# Tuning a helical minibinder against a DUF952 protein

The target is a DUF952 domain-containing protein from Oceanospirillales: MRNLYRIVKADTWKEAKEIGHIPRCGNDERRNRIHLNVHEAVEYVAAKYYVPDEQPLAIEFDTSSFLENIEWLEPTDELPWKQPLVDIPNLPIHAVVAIHQLDPGLVDGKNTYKLRKVTQDTARHS

The starting design is a 63-residue minibinder: SIEEQKREIITAIEHYTQKLMSLLQDLKESEGKDELERQDILEEIMETIRAIERKAAELRALN

In silico complex, binder last:
């Protein structure tokens, strides 16, 4: 069993703590599936879709309560990892096991991120 | 400082602009592909433009 990741803007995470679940994005709504990422994809996806001003976080989920709801898509040229899609209404806060920082940097003038673990008890605060 | 804040805003605009150019290239390359994928790209384009507009307003307010 492996944990999966969801990248969210800092403002979205603040909202999620208040409402008890991670809100769906437009991509999730269009496919009626919640998109998660394998660990190996996190830094690439963050760099592709999030700028430092958005202060993205990598939210780590224990998947044990929804394993049977995960559909795995094959890699694409743009995302060269299997892509987990979850058939549940919303990602619950109680499945969160950690919140990781994404430290911005620059390589050849392009935005990059390094994943950094900073806390293990965020689920207790929600 | 105000000058540091202005530089940070300009840097943010530059980052969003780079993202926008990449998204426009993705849209061009998506021709003939899945409509849901194209709608994802278009939504990201619109959100990026909105972010640039917001940052420009912040910059104006500091001048």
């Amino acid at each position: 069993m492996r944990n999966l990741y969801r990248i969210v803007k800092a403002d979205t995470w603040k909202e999620a703590k208040e409402i008890g679940h991670i809100p769906r994005c437009g991509n999730d709504e269009r496919r009626n599936r919640i998109h998660l990422n394998v660990h190996e994809a996190v830094e690439y996806v963050a760099a592709k879709y999030y700028v430092p001003d958005e202060q993205p976080l990598a939210i780590e989920f224990d998947t044990s309560s929804f394993l049977e709801n995960i559909e795995w898509l094959e890699p694409t040229d743009e995302l060269p990892w299997k892509q987990p899609l979850v058939d549940i209404p919303n990602l619950p806060i109680h499945a969160v096991v950690a919140i990781h920082q994404l430290d911005p940097g620059l390589v050849d003038g392009k935005n990059t991120y390094k994943l950094r673990k900073v806390t293990q008890d965020t689920a207790r605060h929600s | 400082s105000i000058e540091e804040q202005k530089r940070e805003i300009i840097t943010a605009i530059e980052h969003y602009t780079q993202k926008l150019m990449s998204l426009l290239q993705d849209l061009k390359e998506s021709e003939g592909k899945d409509e849901l994928e194209r709608q994802d790209i278009l939504e990201e384009i619109m959100e990026t433009i909105r972010a640039i507009e917001r940052k420009a307003a912040e910059l104006r307010a500091l001048n």

All structures and outcomes here are computed, so each verdict reflects a predicted interface and not a measured affinity.

## The site

The binder lays two helices across two patches of the target. One patch runs from target Tyr49 to Glu54, placing nonpolar Val51 and Pro52 beside acidic Asp53 and Glu54. It meets Ala12, His15, Tyr16 and Lys19 from the binder's first helix, and Lys55 from its second. The other patch is basic, formed by target Asn27, Arg30 and Arg31. It meets Leu36, Gln39, Asp40 and Glu43 from the binder's second helix.

Each round makes a pair of substitutions in the parent sequence, meaning the best binder so far.

## Round 1: E37M and E43V

Together, E37M and E43V are predicted to be severely damaging. In the parent sequence, Glu37 lies near the like-charged target Glu78, while binder Glu43 forms a salt bridge with target Arg30. Methionine should ease the repulsion, but valine cannot keep the bridge. That loss is a plausible cause, although the variant cannot be placed on the target reliably enough to check.

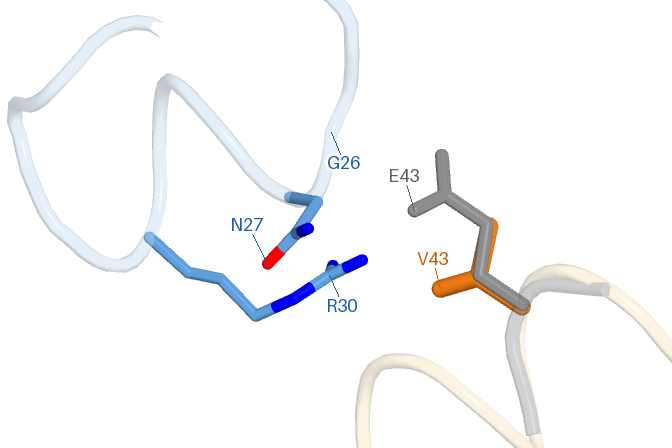
E43V overlaid on the parent's pose, with the old side chain gray, the new one orange, and target Gly26, Asn27 and Arg30 blue. The close-ups each come from a single predicted structure, whose polar contacts are dashed; the text goes by what most predictions agree on, which may be fewer bonds.

## Round 2: Y16H and Q39L

With Y16H and Q39L, predicted affinity is much lower. Binder Tyr16 rests against target Val51, Asp53 and Glu54 and hydrogen-bonds to Asp53. The smaller histidine keeps that bond but packs only against Val51. On the second helix, Leu39 merely grazes target Arg30, where glutamine made fuller contact. Thinner packing at either patch could explain the drop.

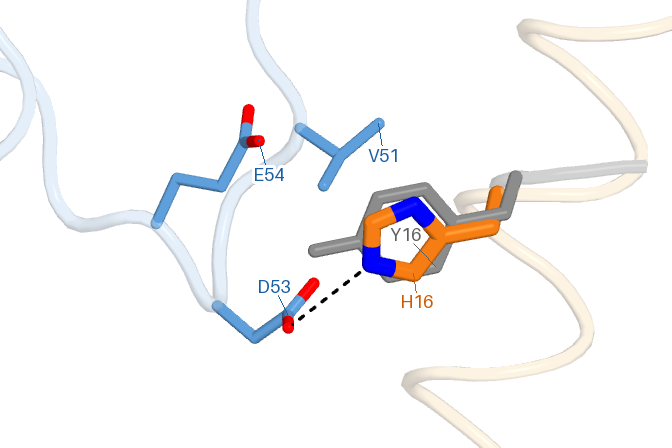
Y16H beside target Val51, Asp53 and Glu54.

## Round 3: D26Y and L36W

The variant with D26Y and L36W ranks far worse and has no dependable docked position. Tyrosine removes a first-helix negative charge near target Glu78, while tryptophan replaces a leucine lying against target Arg31. Both add bulky rings, and either may be hard to accommodate.

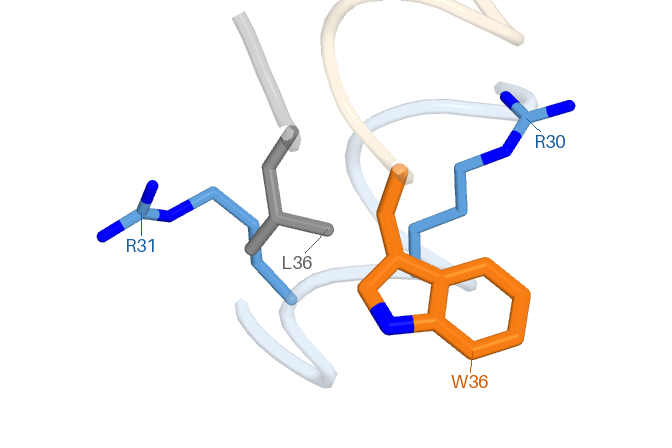
L36W with target Arg30 and Arg31.

## Round 4: D26E and K55R

D26E and K55R are predicted to be tolerated, with essentially no change in rank. Both preserve charge: binder Glu26 still sits near target Glu78, and binder Arg55 keeps the salt bridge to target Asp53. Binder Lys19 stops packing against target Tyr49, at no evident net cost. With nothing gained, the parent sequence stays.

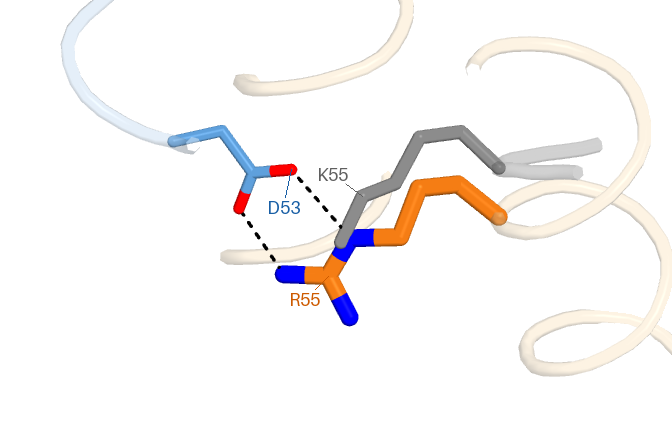
K55R next to target Asp53.

## Round 5: L36F and E37A

For L36F with E37A, the predicted effect is strongly negative, and no reliable complex emerges. Alanine removes the charge near target Glu78, but any relief is evidently insufficient. As with tryptophan, a rigid ring at binder position 36 may fit against target Arg31 less well than leucine does.

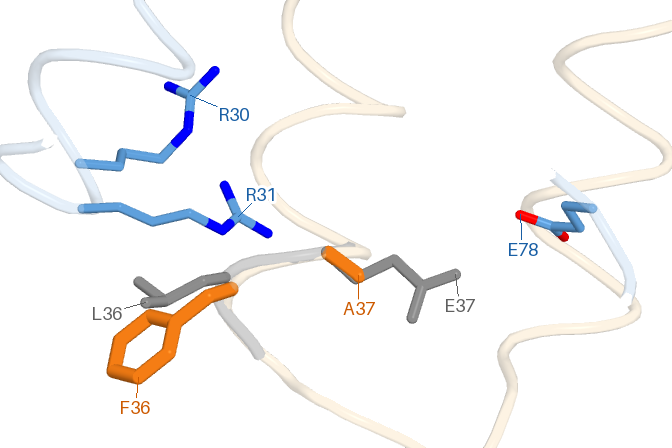
L36F and E37A overlaid on the parent's pose, with target Arg30, Arg31 and Glu78.

## Round 6: K19F and E43D

Combining K19F with E43D gives much lower predicted affinity and leaves the binder's placement uncertain. Binder Lys19 lies along target Tyr49 and Val51 and donates a hydrogen bond to the Tyr49 backbone, which a phenylalanine side chain cannot do. Binder Asp43 keeps its charge but is one methylene shorter than glutamate, so it may reach target Arg30 poorly.

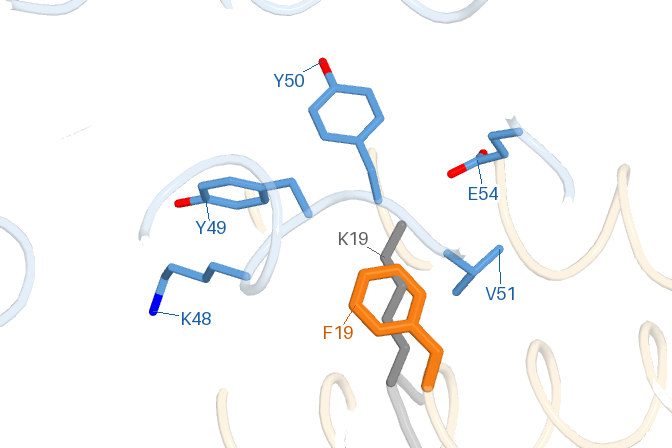
K19F among target Lys48, Tyr49, Tyr50, Val51 and Glu54.

## Round 7: K19R and E37I

The pair K19R and E37I is predicted to be highly damaging. Arginine keeps lysine's charge, but its broad, flat tip may not suit the space by target Tyr49 and Val51. Isoleucine removes the acid near target Glu78, yet its branching close to the backbone is less favorable in a helix. Without a trustworthy pose, both explanations remain guesses.

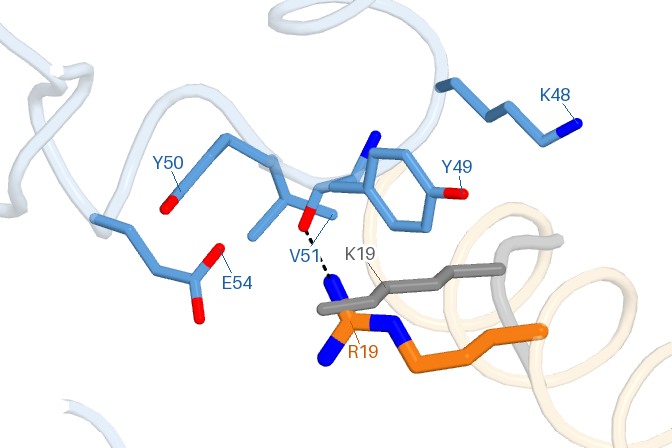
K19R alongside target Lys48 through Val51 and Glu54.

## Round 8: L36D and D40E

With L36D and D40E, the design ranks far worse. In the parent sequence, Asp40 touches target Asn27 and forms salt bridges with Arg30 and Arg31. The longer Glu40 loses those bridges and instead lies against target Cys25 and Arg30. Binder Asp36 makes backbone-mediated hydrogen bonds with the same arginines.

The whole binder shifts. Its Ala12 and Tyr16 lose contact with target Asp53, and its Lys19 pairs with target Glu54 but approaches the like-charged Lys9. Binder Asp26 gains a hydrogen bond to target Tyr49. The new contacts apparently fail to repay the lost ones.

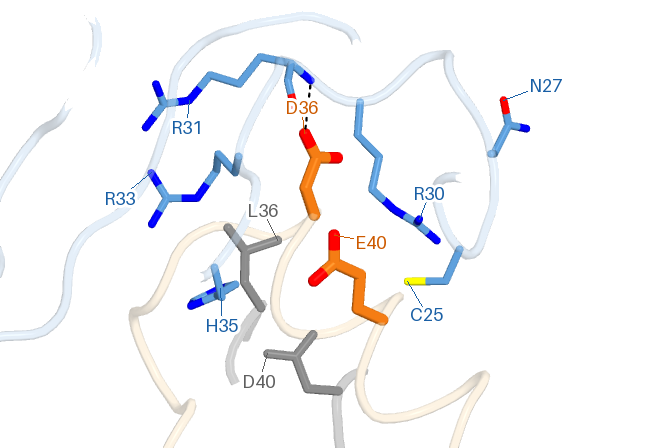
D40E and L36D with target Cys25, Asn27, Arg30, Arg31, Arg33 and His35.

## Round 9: A12V and E43P

A12V and E43P have a large negative predicted effect, with no credible docking. Valine adds bulk where binder Ala12 sits against target Asp53. Proline removes the salt bridge to target Arg30 and, lacking a backbone amide hydrogen, may also distort the binder's second helix.

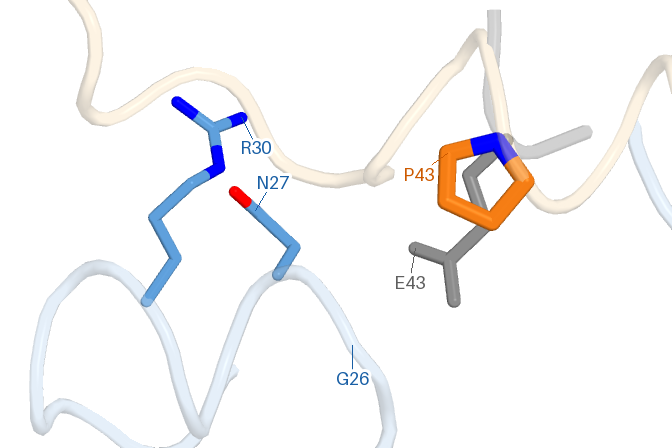
E43P near target Gly26, Asn27 and Arg30.

## Round 10: L36W and E43N

When L36W is paired with E43N, predicted affinity is far lower and the binding mode is unresolved. Both substitutions face the basic patch. Tryptophan may crowd target Arg31, while the short, neutral asparagine cannot form a salt bridge with target Arg30. Their contributions cannot be separated.

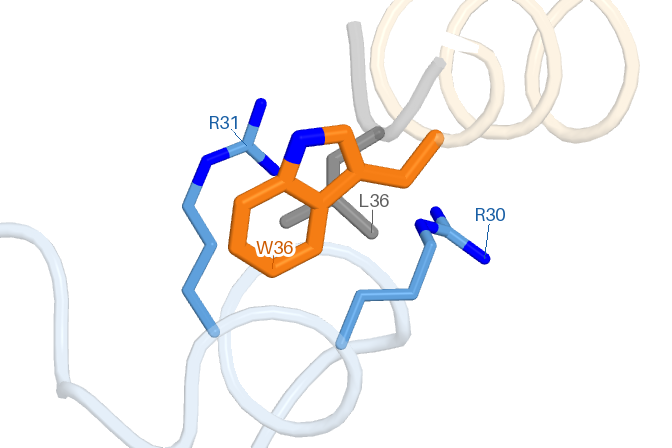
L36W overlaid on the parent's pose, beside target Arg30 and Arg31.

## Round 11: L36E and E43D

L36E with E43D is predicted to be very damaging, again without a reliable pose. An extra acid near target Arg31 looks complementary, but it replaces leucine's nonpolar surface, while the acid facing target Arg30 is shortened. This patch seems to need shape and reach as well as opposite charge.

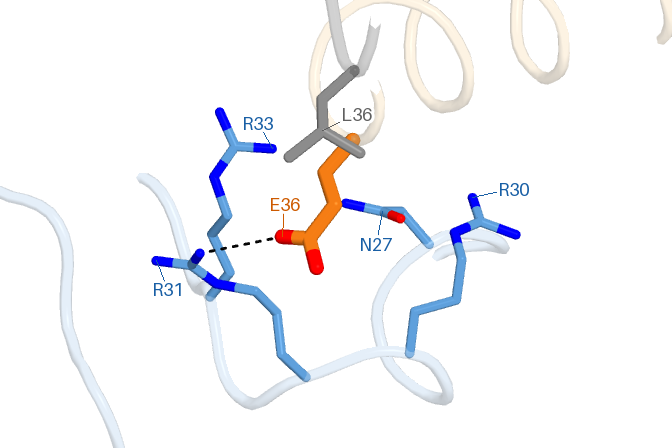
L36E with target Asn27, Arg30, Arg31 and Arg33.

## Round 12: H15D and A56S

H15D with A56S is predicted to be advantageous, and both substitutions enter the parent sequence. Binder His15 touches target Val51 and Pro52, whereas Asp15 touches only Val51. Position 56, on the second helix, has no persistent target contact as either alanine or serine. Binder Lys19 also loses its packing against target Tyr49. These contacts do not explain the gain, and neither substitution can take sole credit.

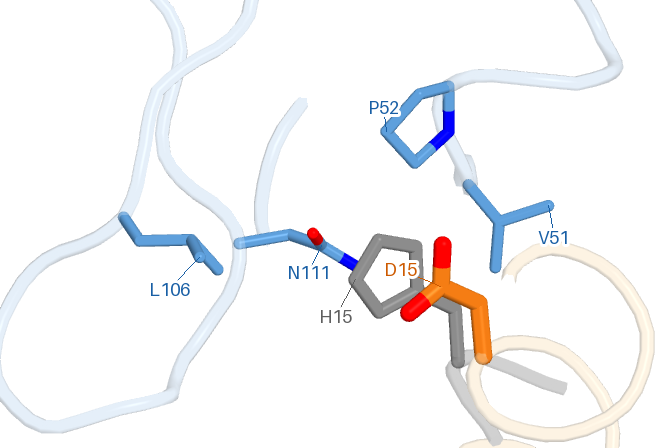
H15D with target Val51, Pro52, Leu106 and Asn111.

## Round 13: Y16F and K55R

The variant carrying Y16F and K55R ranks far worse than the new parent sequence. Binder Phe16 still covers target Val51, Asp53 and Glu54, but has no hydroxyl to hydrogen-bond with Asp53. Binder Arg55 keeps its salt bridge to Asp53 while losing lysine's packing there, and binder Glu47 gains a bridge to target Lys9. Because K55R is tolerated in round 4, the missing hydroxyl is the likelier cause, though that comparison involves a different background.

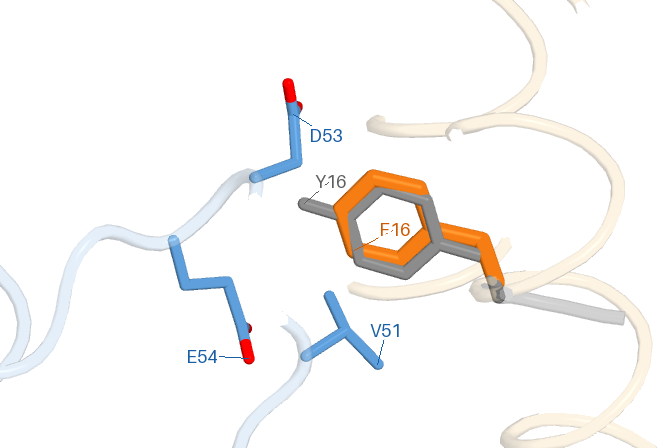
Y16F beside target Val51, Asp53 and Glu54.

## Round 14: E44D and R50A

With E44D and R50A, predicted affinity is higher, and both are carried forward. These positions lie on the binder's second helix. Glu44 only brushes target Tyr49, Asp44 makes no lasting target contact, and position 50 makes none before or after. The benefit may be indirect, perhaps through helix stability or overall charge, but the contacts offer no explanation.

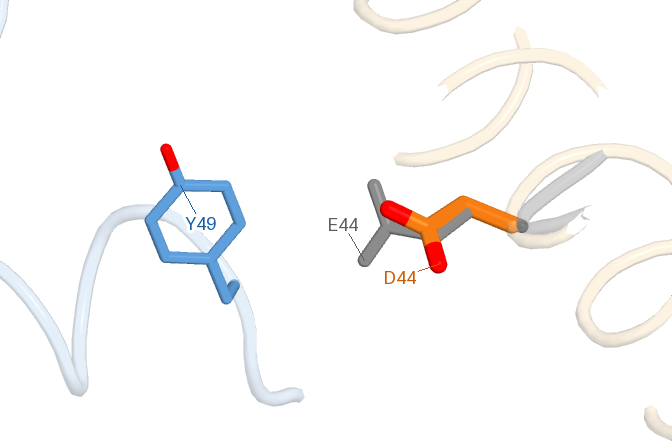
E44D with target Tyr49.

## Round 15: M21Q and Q39A

For M21Q and Q39A, the predicted effect is about neutral, and the parent sequence is retained. Position 21, on the first helix, does not steadily engage the target in either form. Binder Ala39 still meets target Arg30, suggesting that glutamine's amide is dispensable. Binder Lys55 loses its packing against target Asp53 without an apparent net penalty.

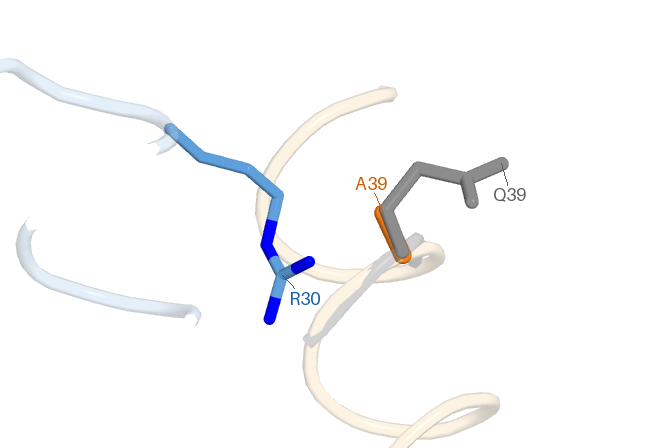
Q39A next to target Arg30.

## Round 16: A12Y and D15Q

Introducing A12Y and D15Q makes predicted affinity much lower. Binder Tyr12 still contacts target Asp53, and binder Gln15 reaches target Pro52 as well as Val51. Binder Lys55 loses its packing against Asp53, but that also happens in the neutral round 15. Bulk at position 12 or lost charge at position 15 may matter, although the contacts alone do not account for the drop.

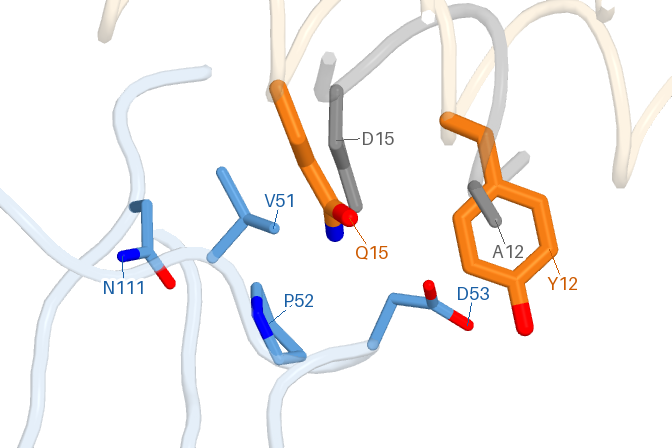
D15Q and A12Y with target Val51, Pro52, Asp53 and Asn111.

## Round 17: A12P and E43Q

The design with A12P and E43Q ranks worse, by a clear but not drastic margin. Binder Gln43 lies against target Arg30 and replaces the salt bridge with a hydrogen bond. It has glutamate's length, which may be why this variant keeps a defined pose when others altered at position 43 do not. Binder Pro12 still touches target Asp53 but could strain the first helix, and binder Lys55 again loses its packing there.

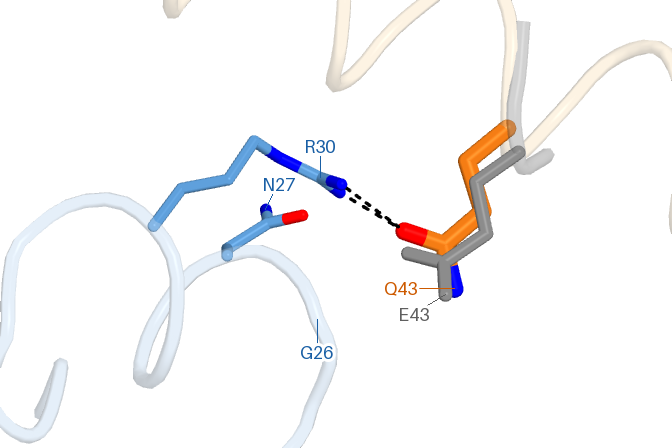
E43Q near target Gly26, Asn27 and Arg30.

## Round 18: A12F and E43F

A12F and E43F together are predicted to be severely damaging, leaving no convincing bound arrangement. One ring replaces the small alanine facing target Asp53, and the other removes the acid paired with target Arg30. Large nonpolar groups probably suit these charged surfaces poorly.

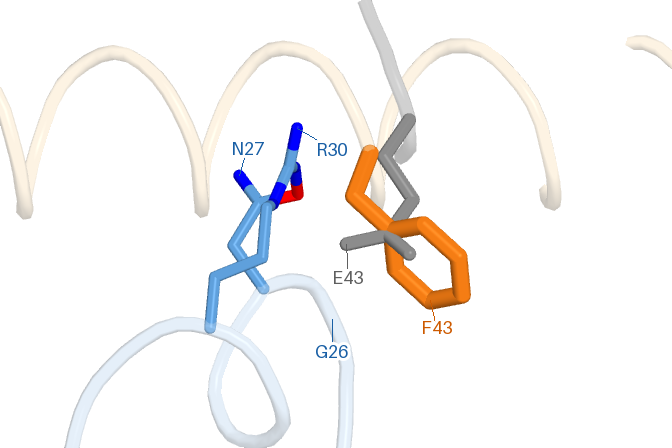
E43F with target Gly26, Asn27 and Arg30.

## The resulting design: H15D, E44D, R50A and A56S

The best design is the parent sequence established in round 14. It ranks far better than the start, and its interface is predicted with confidence.

Its sequence is: SIEEQKREIITAIEDYTQKLMSLLQDLKESEGKDELERQDILEDIMETIAAIERKSAELRALN

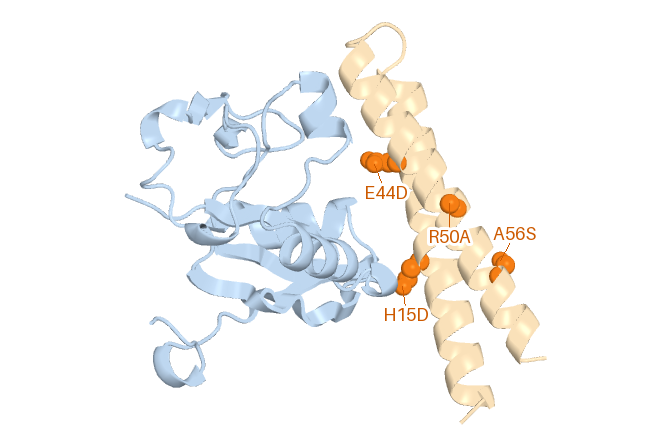
The whole final complex, with the target pale blue, the binder pale orange, and side chains that differ from the start as orange spheres.

## What this target wants from a binder

At the basic patch, the predictions favor acids of particular lengths beside an aliphatic side chain. Binder Asp40 bridges target Arg30 and Arg31, binder Glu43 pairs with Arg30, and binder Leu36 rests against these arginines. Position 39 appears more permissive, accepting glutamine or alanine.

At the patch around target Val51 and Asp53, they favor tyrosine at binder position 16, apparently for both its ring and its hydroxyl. Around it sit a small Ala12, Asp15 against target Val51, and a positive residue at position 55 for target Asp53. Binder Lys19 lies along target Val51, hydrogen-bonds to the Tyr49 backbone and, in the final model, forms a salt bridge with Glu54.

The predictions disfavor variants that put rings or acids at binder position 36, enlarge Ala12, place proline in the helices, or replace Tyr16, Lys19, Asp40 or Glu43, even with close relatives. Removing acids near target Glu78 rescues none of the variants in which it occurs. Since substitutions come in pairs, these single-position preferences are inferences. Overall, the predictions favor keeping the central salt bridges and hydrogen bonds intact while varying positions at the edge of the interface and beyond it.